# Fitting a nanobody to a mixed surface on acylphosphatase

A protein surface that mixes charged, polar and greasy groups poses an awkward problem. A binder must cover the greasy parts, yet every polar group it takes away from water needs a new partner. The target here was an acylphosphatase from Actinomycetota, and the binder was a nanobody of 114 residues.

Target sequence: MLAVRIVVTGRVQGVGFRWWAQNTARALGLAGKVRNLPDGSVEIIAQGEPDAVRRLLRFTIEQPPTTGRPGWVDDYDLTWPEPIPGRIGFSAN

Starting nanobody: QVQLVESGGGLVQVGGSLRLSCVVSGSISSIIEMGWYRQAPGKRREMVADIIGGGSTSYAGSVKGRFTISRDNAKKTSYLQMNNVKPEDTGVYYCRLYLRSEYWGQGTQVTVSS

Computed backbone of the complex, before any changes:
């Protein structure tokens, strides 16, 4: 079980980014959430199998995207929190 | 300008140990993956070990149980501890880094002698 917090900056709000992230995380079997932050960035918190977390990470930050990810990612920041036991589903706020 | 500098290669006896180091320098975003690959003469470069930022590791079957990858995020360094080396471990060992694309070091030679 691995958890990650990804914060991306760039043209990432108002472009369908959160819906792409939710759909992608669900397809990878990841639990967590995605939300817009007040500073214009997007925060993703995801947990699950390490390979699935790695795939979501790569898809999220790569530029240009290979997965139909909307927007444009200028930069990113990562932290590696402890997984939350029993967490299921992936929401978008 | 990202640069990777490998060190620790050299000659080692069969059954012996070596520790390889890879230091990342330059202005970089958060590192996603660090890894080690190797190439013997006339062969393709192959994965040896991988580690992601949360500490999850994977290994080639031929080295599992003998080699250990680790990283020190504060020092931007990865390590490959090679134990119980075999002649087939001989080759040039390359450090690999992934942020948004791949970066490779110049390689460090490991030669296993009987």
């Amino acid at each position: 079980m691995l958890a990650v917090r990804i914060v991306v900056t760039g043209r990432v709000q108002g472009v369908g980014f959160r819906w792409w992230a939710q759909n992608t995380a669900r397809a990878l079997g990841l639990a967590g959430k995605v939300r817009n932050l007040p500073d214009g960035s997007v925060e993703i918190i995801a947990q699950g199998e390490p390979d699935a977390v790695r795939r979501l990470l790569r898809f999220t930050i790569e530029q240009p995207p290979t997965t139909g990810r909307p927007g444009w990612v200028d930069d990113y920041d990562l932290t590696w929190p402890e997984p939350i036991p029993g967490r299921i589903g992936f929401s978008a706020n | 300008q990202v640069q990777l500098v490998e060190s620790g290669g050299g000659l080692v006896q069969v059954g012996g140990s070596l520790r390889l180091s890879c230091v990342v320098s330059g202005s970089i975003s958060s590192i996603i993956e660090m890894g080690w690959y190797r190439q013997a003469p006339g062969k393709r470069r192959e994965m040896v070990a991988d580690i992601i930022g949360g500490g999850s590791t994977s290994y080639a079957g031929s080295v599992k149980g003998r080699f250990t990858i680790s990283r020190d995020n504060a020092k931007k360094t990865s390590y490959l501890q090679m134990n119980n080396v075999k002649p087939e471990d001989t080759g040039v060992y390359y450090c690999r880094l992934y942020l948004r694309s791949e970066y490779w070091g110049q390689g460090t030679q490991v030669t296993v002698s009987s």

All structures and outcomes below are predictions from a model, unverified by experiment. Residues are numbered sequentially along each chain, not by an antibody convention, and CDR1 to CDR3 are the nanobody's binding loops. Each variant was built on the best design so far, called the baseline, and compared with it.

## 1. I32V

This edit removed one carbon from Ile32 in CDR1. The starting nanobody had no reliable modelled position on the target, so the old residue had no assignable contacts. The predicted call for I32V was that binding went up, and it became the baseline.

Val32 rested against Leu57 on a target helix. Valine may have suited the space better than isoleucine, though there was no earlier interface for comparison.

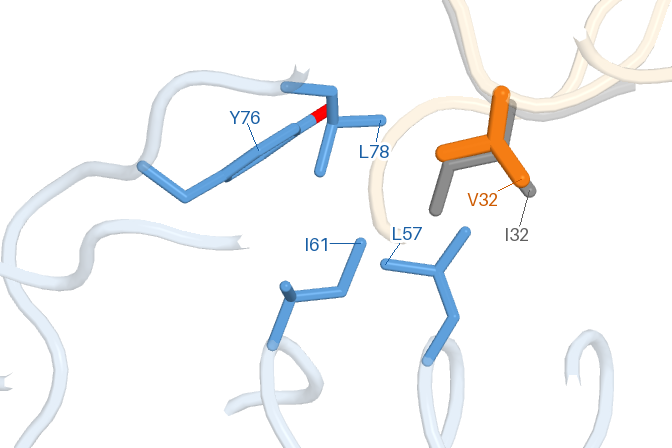
The I32V edit near target Leu57, Ile61, Tyr76 and Leu78, with the old side chain gray, the new one orange and the target's residues blue. Each close-up shows one of several predicted models, with close polar atoms joined by dashes; the text follows the consensus of the predictions, so the two can differ.

## 2. E33N

Glu33 of CDR1 lay along the target's Arg54 and formed salt bridges with both Arg54 and Arg58. In the computational screen, E33N was predicted to weaken binding greatly, and the baseline stood.

The model could no longer place the nanobody with any certainty. Asparagine is both neutral and shorter than glutamate, so this variant could not separate the effects of charge and shape.

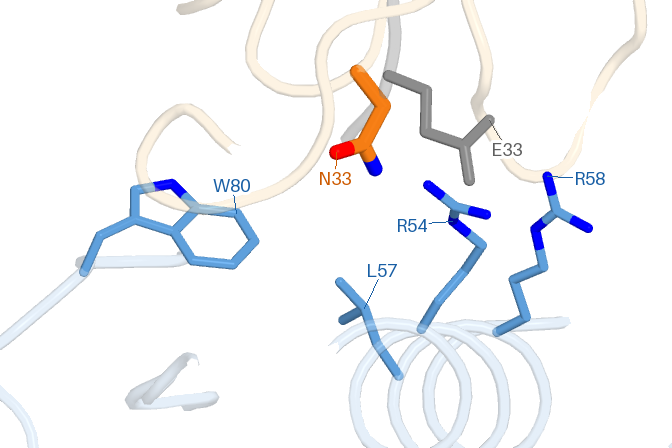
The E33N edit, overlaid on the earlier design's pose, with target Arg54, Leu57, Arg58 and Trp80.

## 3. E33D

The same glutamate, bridging the two target arginines, was shortened to aspartate. The modelled interaction with the target benefited, and E33D was carried forward.

Asp33 kept both salt bridges. Elsewhere, the binder's Ser30 met target Tyr76 and its Arg100 met Ile61, although its Arg96 came near the similarly charged Arg54. The shorter acid probably let the neighboring loops settle closer while preserving the charge pairing.

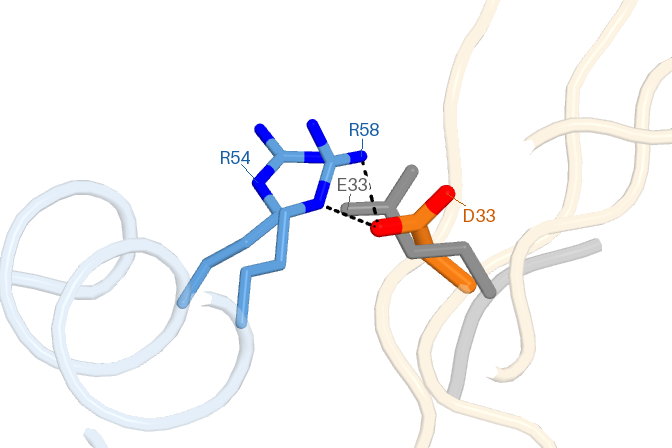
The E33D edit beside target Arg54 and Arg58.

## 4. L99S

Leu99 of CDR3 only grazed the target's Ile61 and Tyr76. With serine in its place, predicted binding improved greatly, and L99S joined the baseline.

Ser99 formed a hydrogen bond to Tyr76, which lies in a target strand. A bulky side chain that had buried little surface thus gave way to a small one with a specific polar partner, a plausible source of the gain.

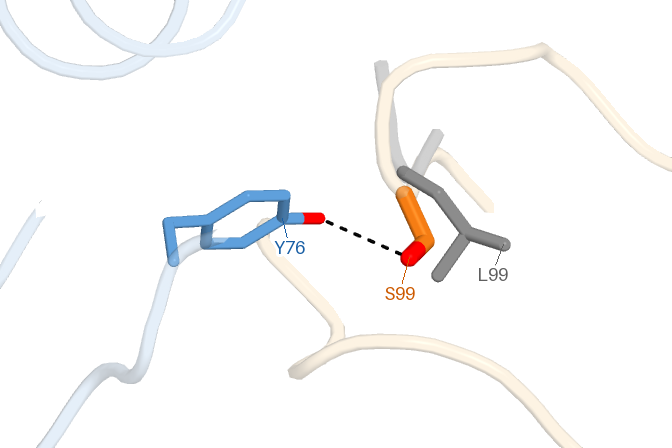
The L99S edit beside target Tyr76.

## 5. R100N

Arg100 of CDR3 hydrogen-bonded to the target backbone at Ile61, Val73 and Asp74, and lay against Val73. Against the baseline, R100N likely lost on predicted binding, and it was set aside.

Asn100 made only a hydrogen bond from its own backbone to Tyr76. The binder also lost Ser99's bond to Tyr76 and Asp33's close fit against Arg54. Arginine offers several hydrogen-bond donors at the end of a long arm, and asparagine presumably could not reach the same acceptors.

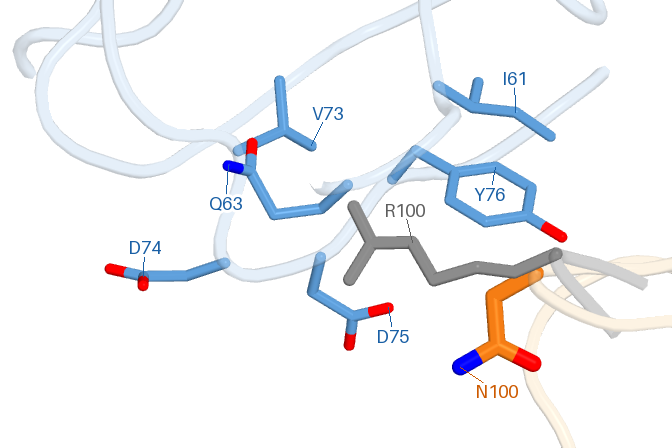
The R100N edit with target Ile61, Gln63 and Val73 to Tyr76.

## 6. G54I

The binder's Gly54, in CDR2, lightly brushed target Leu2 and Trp80. Upon G54I, the complex was predicted to form about as readily, so the glycine stayed.

Ile54 lay against Trp80, but the added contact brought no net gain. It may have been too peripheral to matter, or offset by the loss of glycine's flexibility.

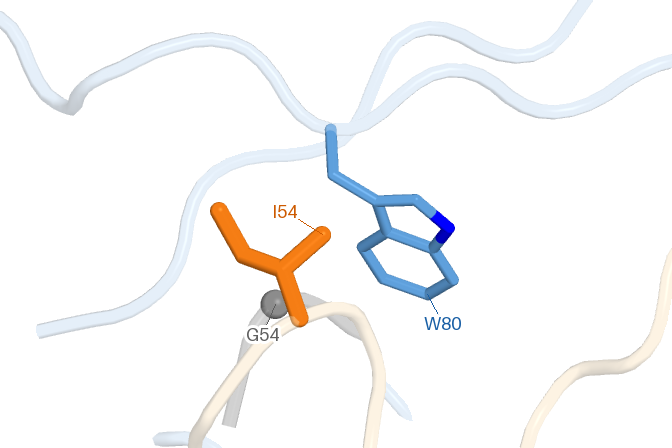
The G54I edit beside target Trp80.

## 7. V32L

Val32 of CDR1 had a single partner, the target's Leu57. The computed call for V32L was that binding stayed roughly flat, and valine was retained.

Leu32 reached Arg54, Leu57, Arg58, Leu78 and Trp80, while the binder's Tyr98 gained contact with Ile61. The contacts did not explain the tie. Since leucine is as large as the original isoleucine, shape may have mattered more here than volume.

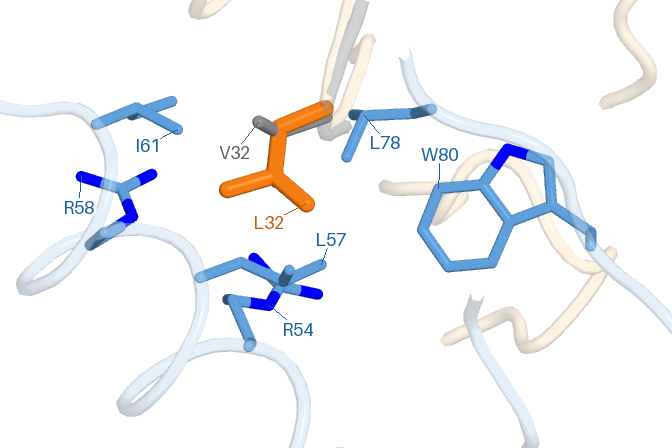
The V32L edit among target Arg54, Leu57, Arg58, Ile61, Leu78 and Trp80.

## 8. G53P

Gly53 of CDR2 made only glancing contact with the target's Trp80. G53P was predicted to weaken binding severely and was discarded.

No dependable arrangement of the complex emerged. Glycine takes little room and permits backbone angles that other residues resist, so the rigid proline ring probably distorted or crowded the loop.

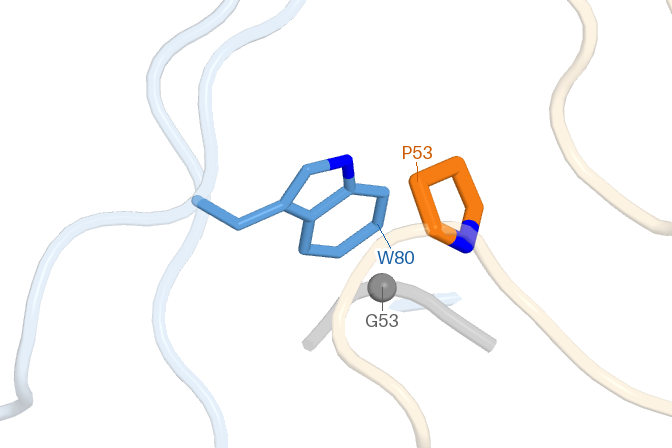
The G53P edit beside target Trp80.

## 9. R96Q

Arg96 of CDR3 sat near the target's Arg58, placing two positive charges close together. With glutamine there, the modelled interaction suffered, and the arginine was kept.

Gln96 scarcely reached Arg58. The binder's Tyr98 gained contact with Ile61, but Arg100 lost its hydrogen bond to the Ile61 backbone and its contact with Val73. Arg96 may have helped to position CDR3, a service worth more than the apparent repulsion cost.

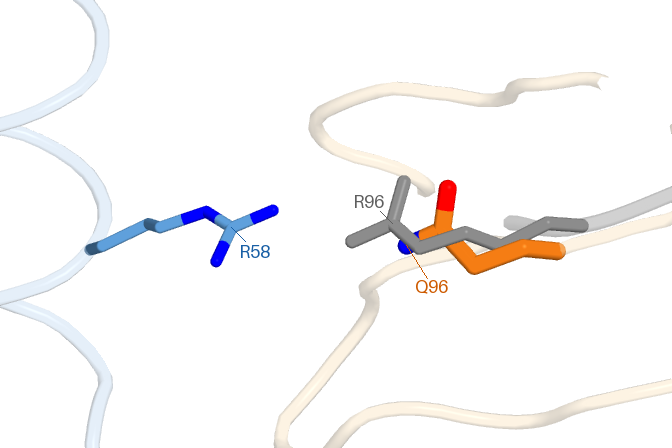
The R96Q edit beside target Arg58.

## 10. I52D

Ile52 of CDR2 nestled against the target's Leu2, Arg54 and Trp80. With aspartate substituted, predicted binding deteriorated sharply, and the baseline was unchanged.

Asp52 still touched Leu2 and Arg54, but it lost Trp80 and formed no salt bridge with the arginine. A carboxylate is costly to remove from water, and in these largely greasy surroundings it seemed to get little in return.

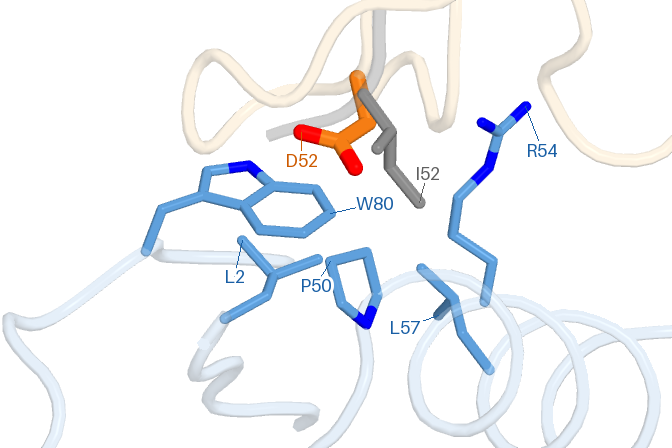
The I52D edit with target Leu2, Pro50, Arg54, Leu57 and Trp80.

## 11. S30L

Ser30 of CDR1 lay along the target strand from Tyr76 to Leu78. Its backbone hydrogen-bonded to Tyr76, and its side chain to the backbone of Leu78. In the model, S30L likely lost to the baseline by a wide margin, and it was dropped.

Leu30 kept the backbone bond and touched Leu78, but had no hydroxyl to offer. The binder also lost Ser29's hydrogen bond to Asp75 and Asp33's salt bridge with Arg54. The larger residue probably pushed CDR1 out of alignment.

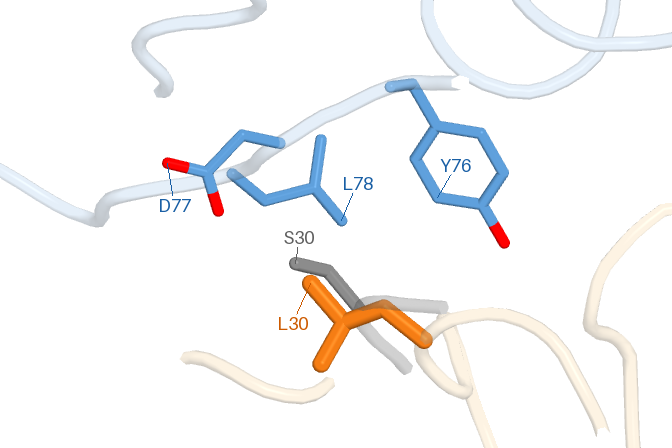
The S30L edit along target Tyr76, Asp77 and Leu78.

## 12. S29T

Ser29 of CDR1 hydrogen-bonded to the target's Asp75 and rested on Tyr76. Upon S29T, the complex was predicted to form less readily, so serine remained.

Thr29 preserved both interactions, although the binder's Asp33 no longer fitted closely against Arg54. The extra methyl group may have nudged the loop, but the contacts offered only a weak explanation.

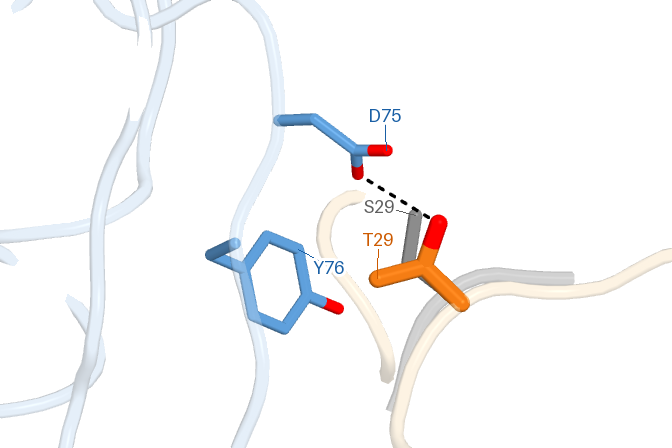
The S29T edit beside target Asp75 and Tyr76.

## 13. D33S

Asp33 of CDR1 lay against target Arg54 and paired its charge with Arg54 and Arg58. The predicted call for D33S was that binding was about flat, and aspartate stayed in the baseline.

Ser33 hardly touched Arg54, and both salt bridges were gone. However, the binder's Ser30 gained a hydrogen bond to Asp77, the Ser99 backbone bonded to Tyr76, and Arg96 was no longer close to Arg58. These shifts may have compensated. A negative charge at position 33 was therefore not indispensable in the model.

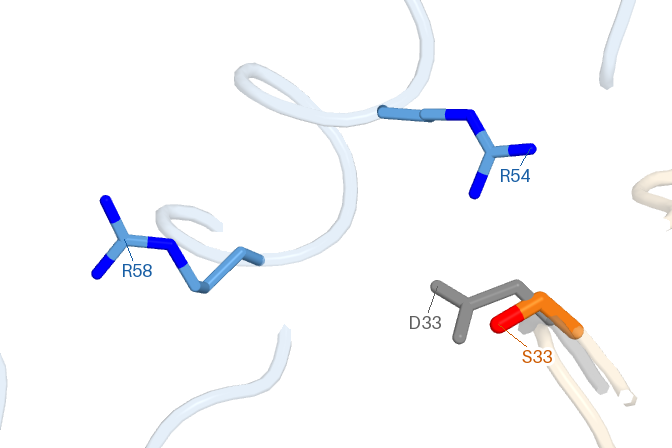
The D33S edit beside target Arg54 and Arg58.

## 14. D33T

Threonine was next put in place of Asp33, the partner of the two target arginines. The screen predicted that D33T would weaken binding, and it was not adopted.

Like serine, Thr33 only skimmed Arg54, with the same new Ser99 backbone bond and the same separation of Arg96 from Arg58. This time Ser30 gained nothing, the binder's Val32 lost Leu57, and its Tyr98 lost Arg58. The branched side chain apparently disturbed nearby packing, leaving too little to offset the missing salt bridges.

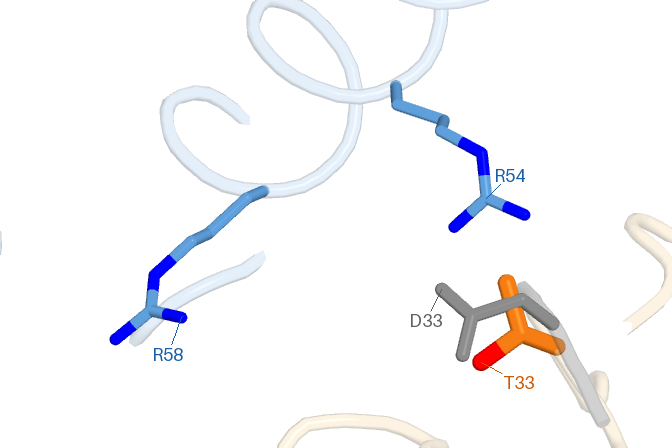
The D33T edit beside target Arg54 and Arg58.

## 15. R100I

This edit put isoleucine in place of Arg100, the CDR3 residue bonded to the target backbone at Ile61, Val73 and Asp74. The predicted interaction suffered badly, and arginine was retained.

Ile100 merely leaned on Tyr76. Its side chain can make no hydrogen bonds, which may explain why it fared worse than asparagine. Both replacements suggested that this site needed reach together with hydrogen-bond donors.

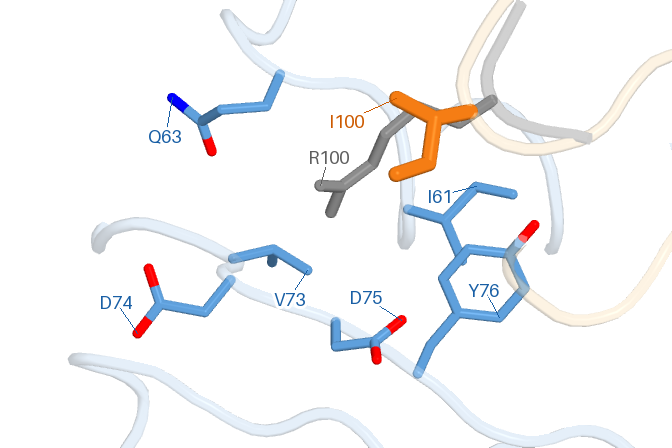
The R100I edit with target Ile61, Gln63 and Val73 to Tyr76.

## 16. G53K

Gly53, at the fringe of the target's Trp80, was changed to lysine. Relative to the baseline, computed binding deteriorated steeply, and the glycine stayed.

Lys53 lay against Leu2 and Trp80 and hydrogen-bonded to the Trp80 backbone, while the binder's Ser56 lost contact with Pro50. The added contacts did not account for so large a decline. Taken with the proline result, it suggested that CDR2 depended on glycine's small size or backbone freedom here.

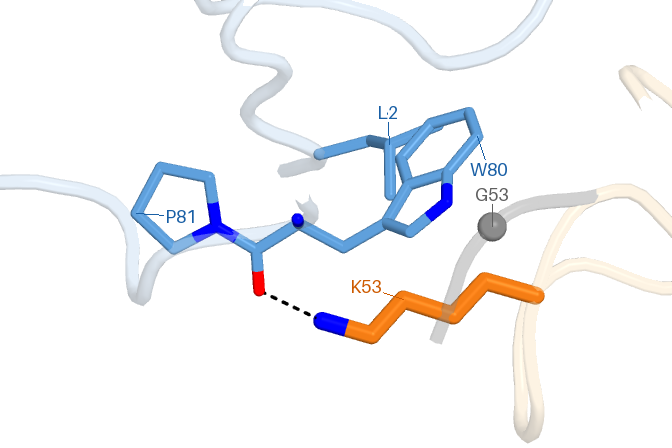
The G53K edit near target Leu2, Trp80 and Pro81.

## 17. S99V

Ser99 of CDR3 was hydrogen-bonded to the target's Tyr76. Set against the baseline in the model, S99V likely lost on binding, and it was rejected.

Val99 touched Tyr76 and bonded to it through the backbone, but the hydroxyl's bond was gone. Serine had now outperformed both leucine and valine, which pointed to a preference for a small polar side chain.

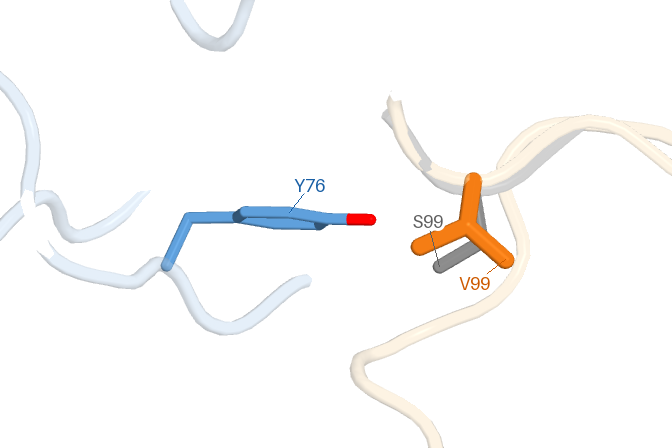
The S99V edit beside target Tyr76.

## 18. I52W

Tryptophan replaced Ile52, the CDR2 residue fitted among target Leu2, Arg54 and Trp80. Upon I52W, the complex was predicted to form far less readily, and the baseline held.

Trp52 touched only Arg54. The binder's Ser56 gained a hydrogen bond to that arginine, but Asp33 and Asp50 both lost their salt bridges to it, and Asp33 its close fit as well. The large ring probably did not fit the space and disrupted the arrangement around Arg54.

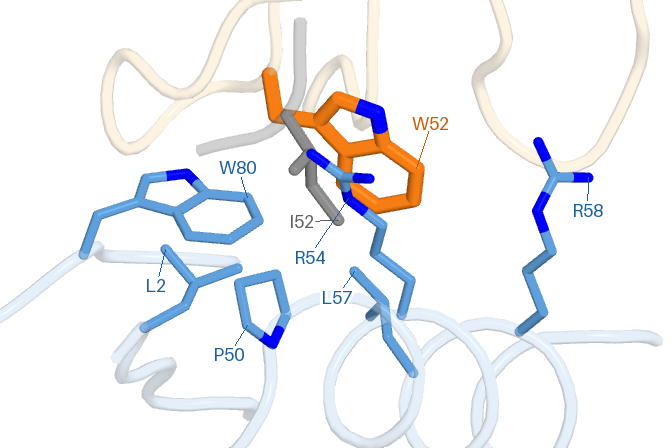
The I52W edit with target Leu2, Pro50, Arg54, Leu57, Arg58 and Trp80.

## The resulting design

The best design overall was I32V+E33D+L99S. It was predicted to bind far better than the starting nanobody, with a confidently modelled interface.

Final nanobody: QVQLVESGGGLVQVGGSLRLSCVVSGSISSIVDMGWYRQAPGKRREMVADIIGGGSTSYAGSVKGRFTISRDNAKKTSYLQMNNVKPEDTGVYYCRLYSRSEYWGQGTQVTVSS

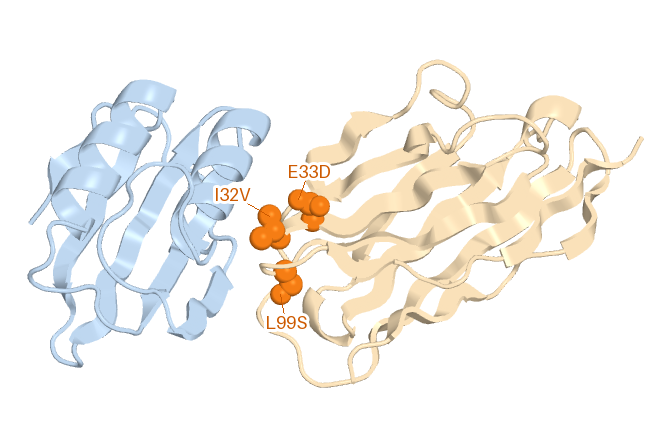
The whole final complex, with the target pale blue, the binder pale orange and the side chains that differ from the start as orange spheres.

## What the target asks of a binder

Along the target strand from Asp75 to Leu78, the predictions favored small hydrogen-bonding side chains: serine at binder positions 29, 30 and 99. They favored arginine at 100, to reach the target backbone at Ile61, Val73 and Asp74.

On the helix, they favored valine or leucine at binder position 32, against Leu57. Aspartate at 33 paired with the target's Arg54 and Arg58, though serine did about as well. The binder's Asp50 also paired with Arg54, its Tyr98 lay against Arg58, and its Ser56 against Leu2 and Pro50, but none of these was varied. Near Leu2 and Trp80, the predictions favored a medium-sized aliphatic residue, isoleucine, at 52 and glycine at 53, while 54 tolerated isoleucine.

The predictions argued against greasy side chains at 30, 99 and 100, threonine at 29 or 33, asparagine at 33 or 100, an acid or a large ring at 52, and proline or lysine at 53. They also favored keeping Arg96 over glutamine despite its positive neighbor. Extra contacts alone did not improve predicted binding, and losses often came with disturbed interactions elsewhere in the interface.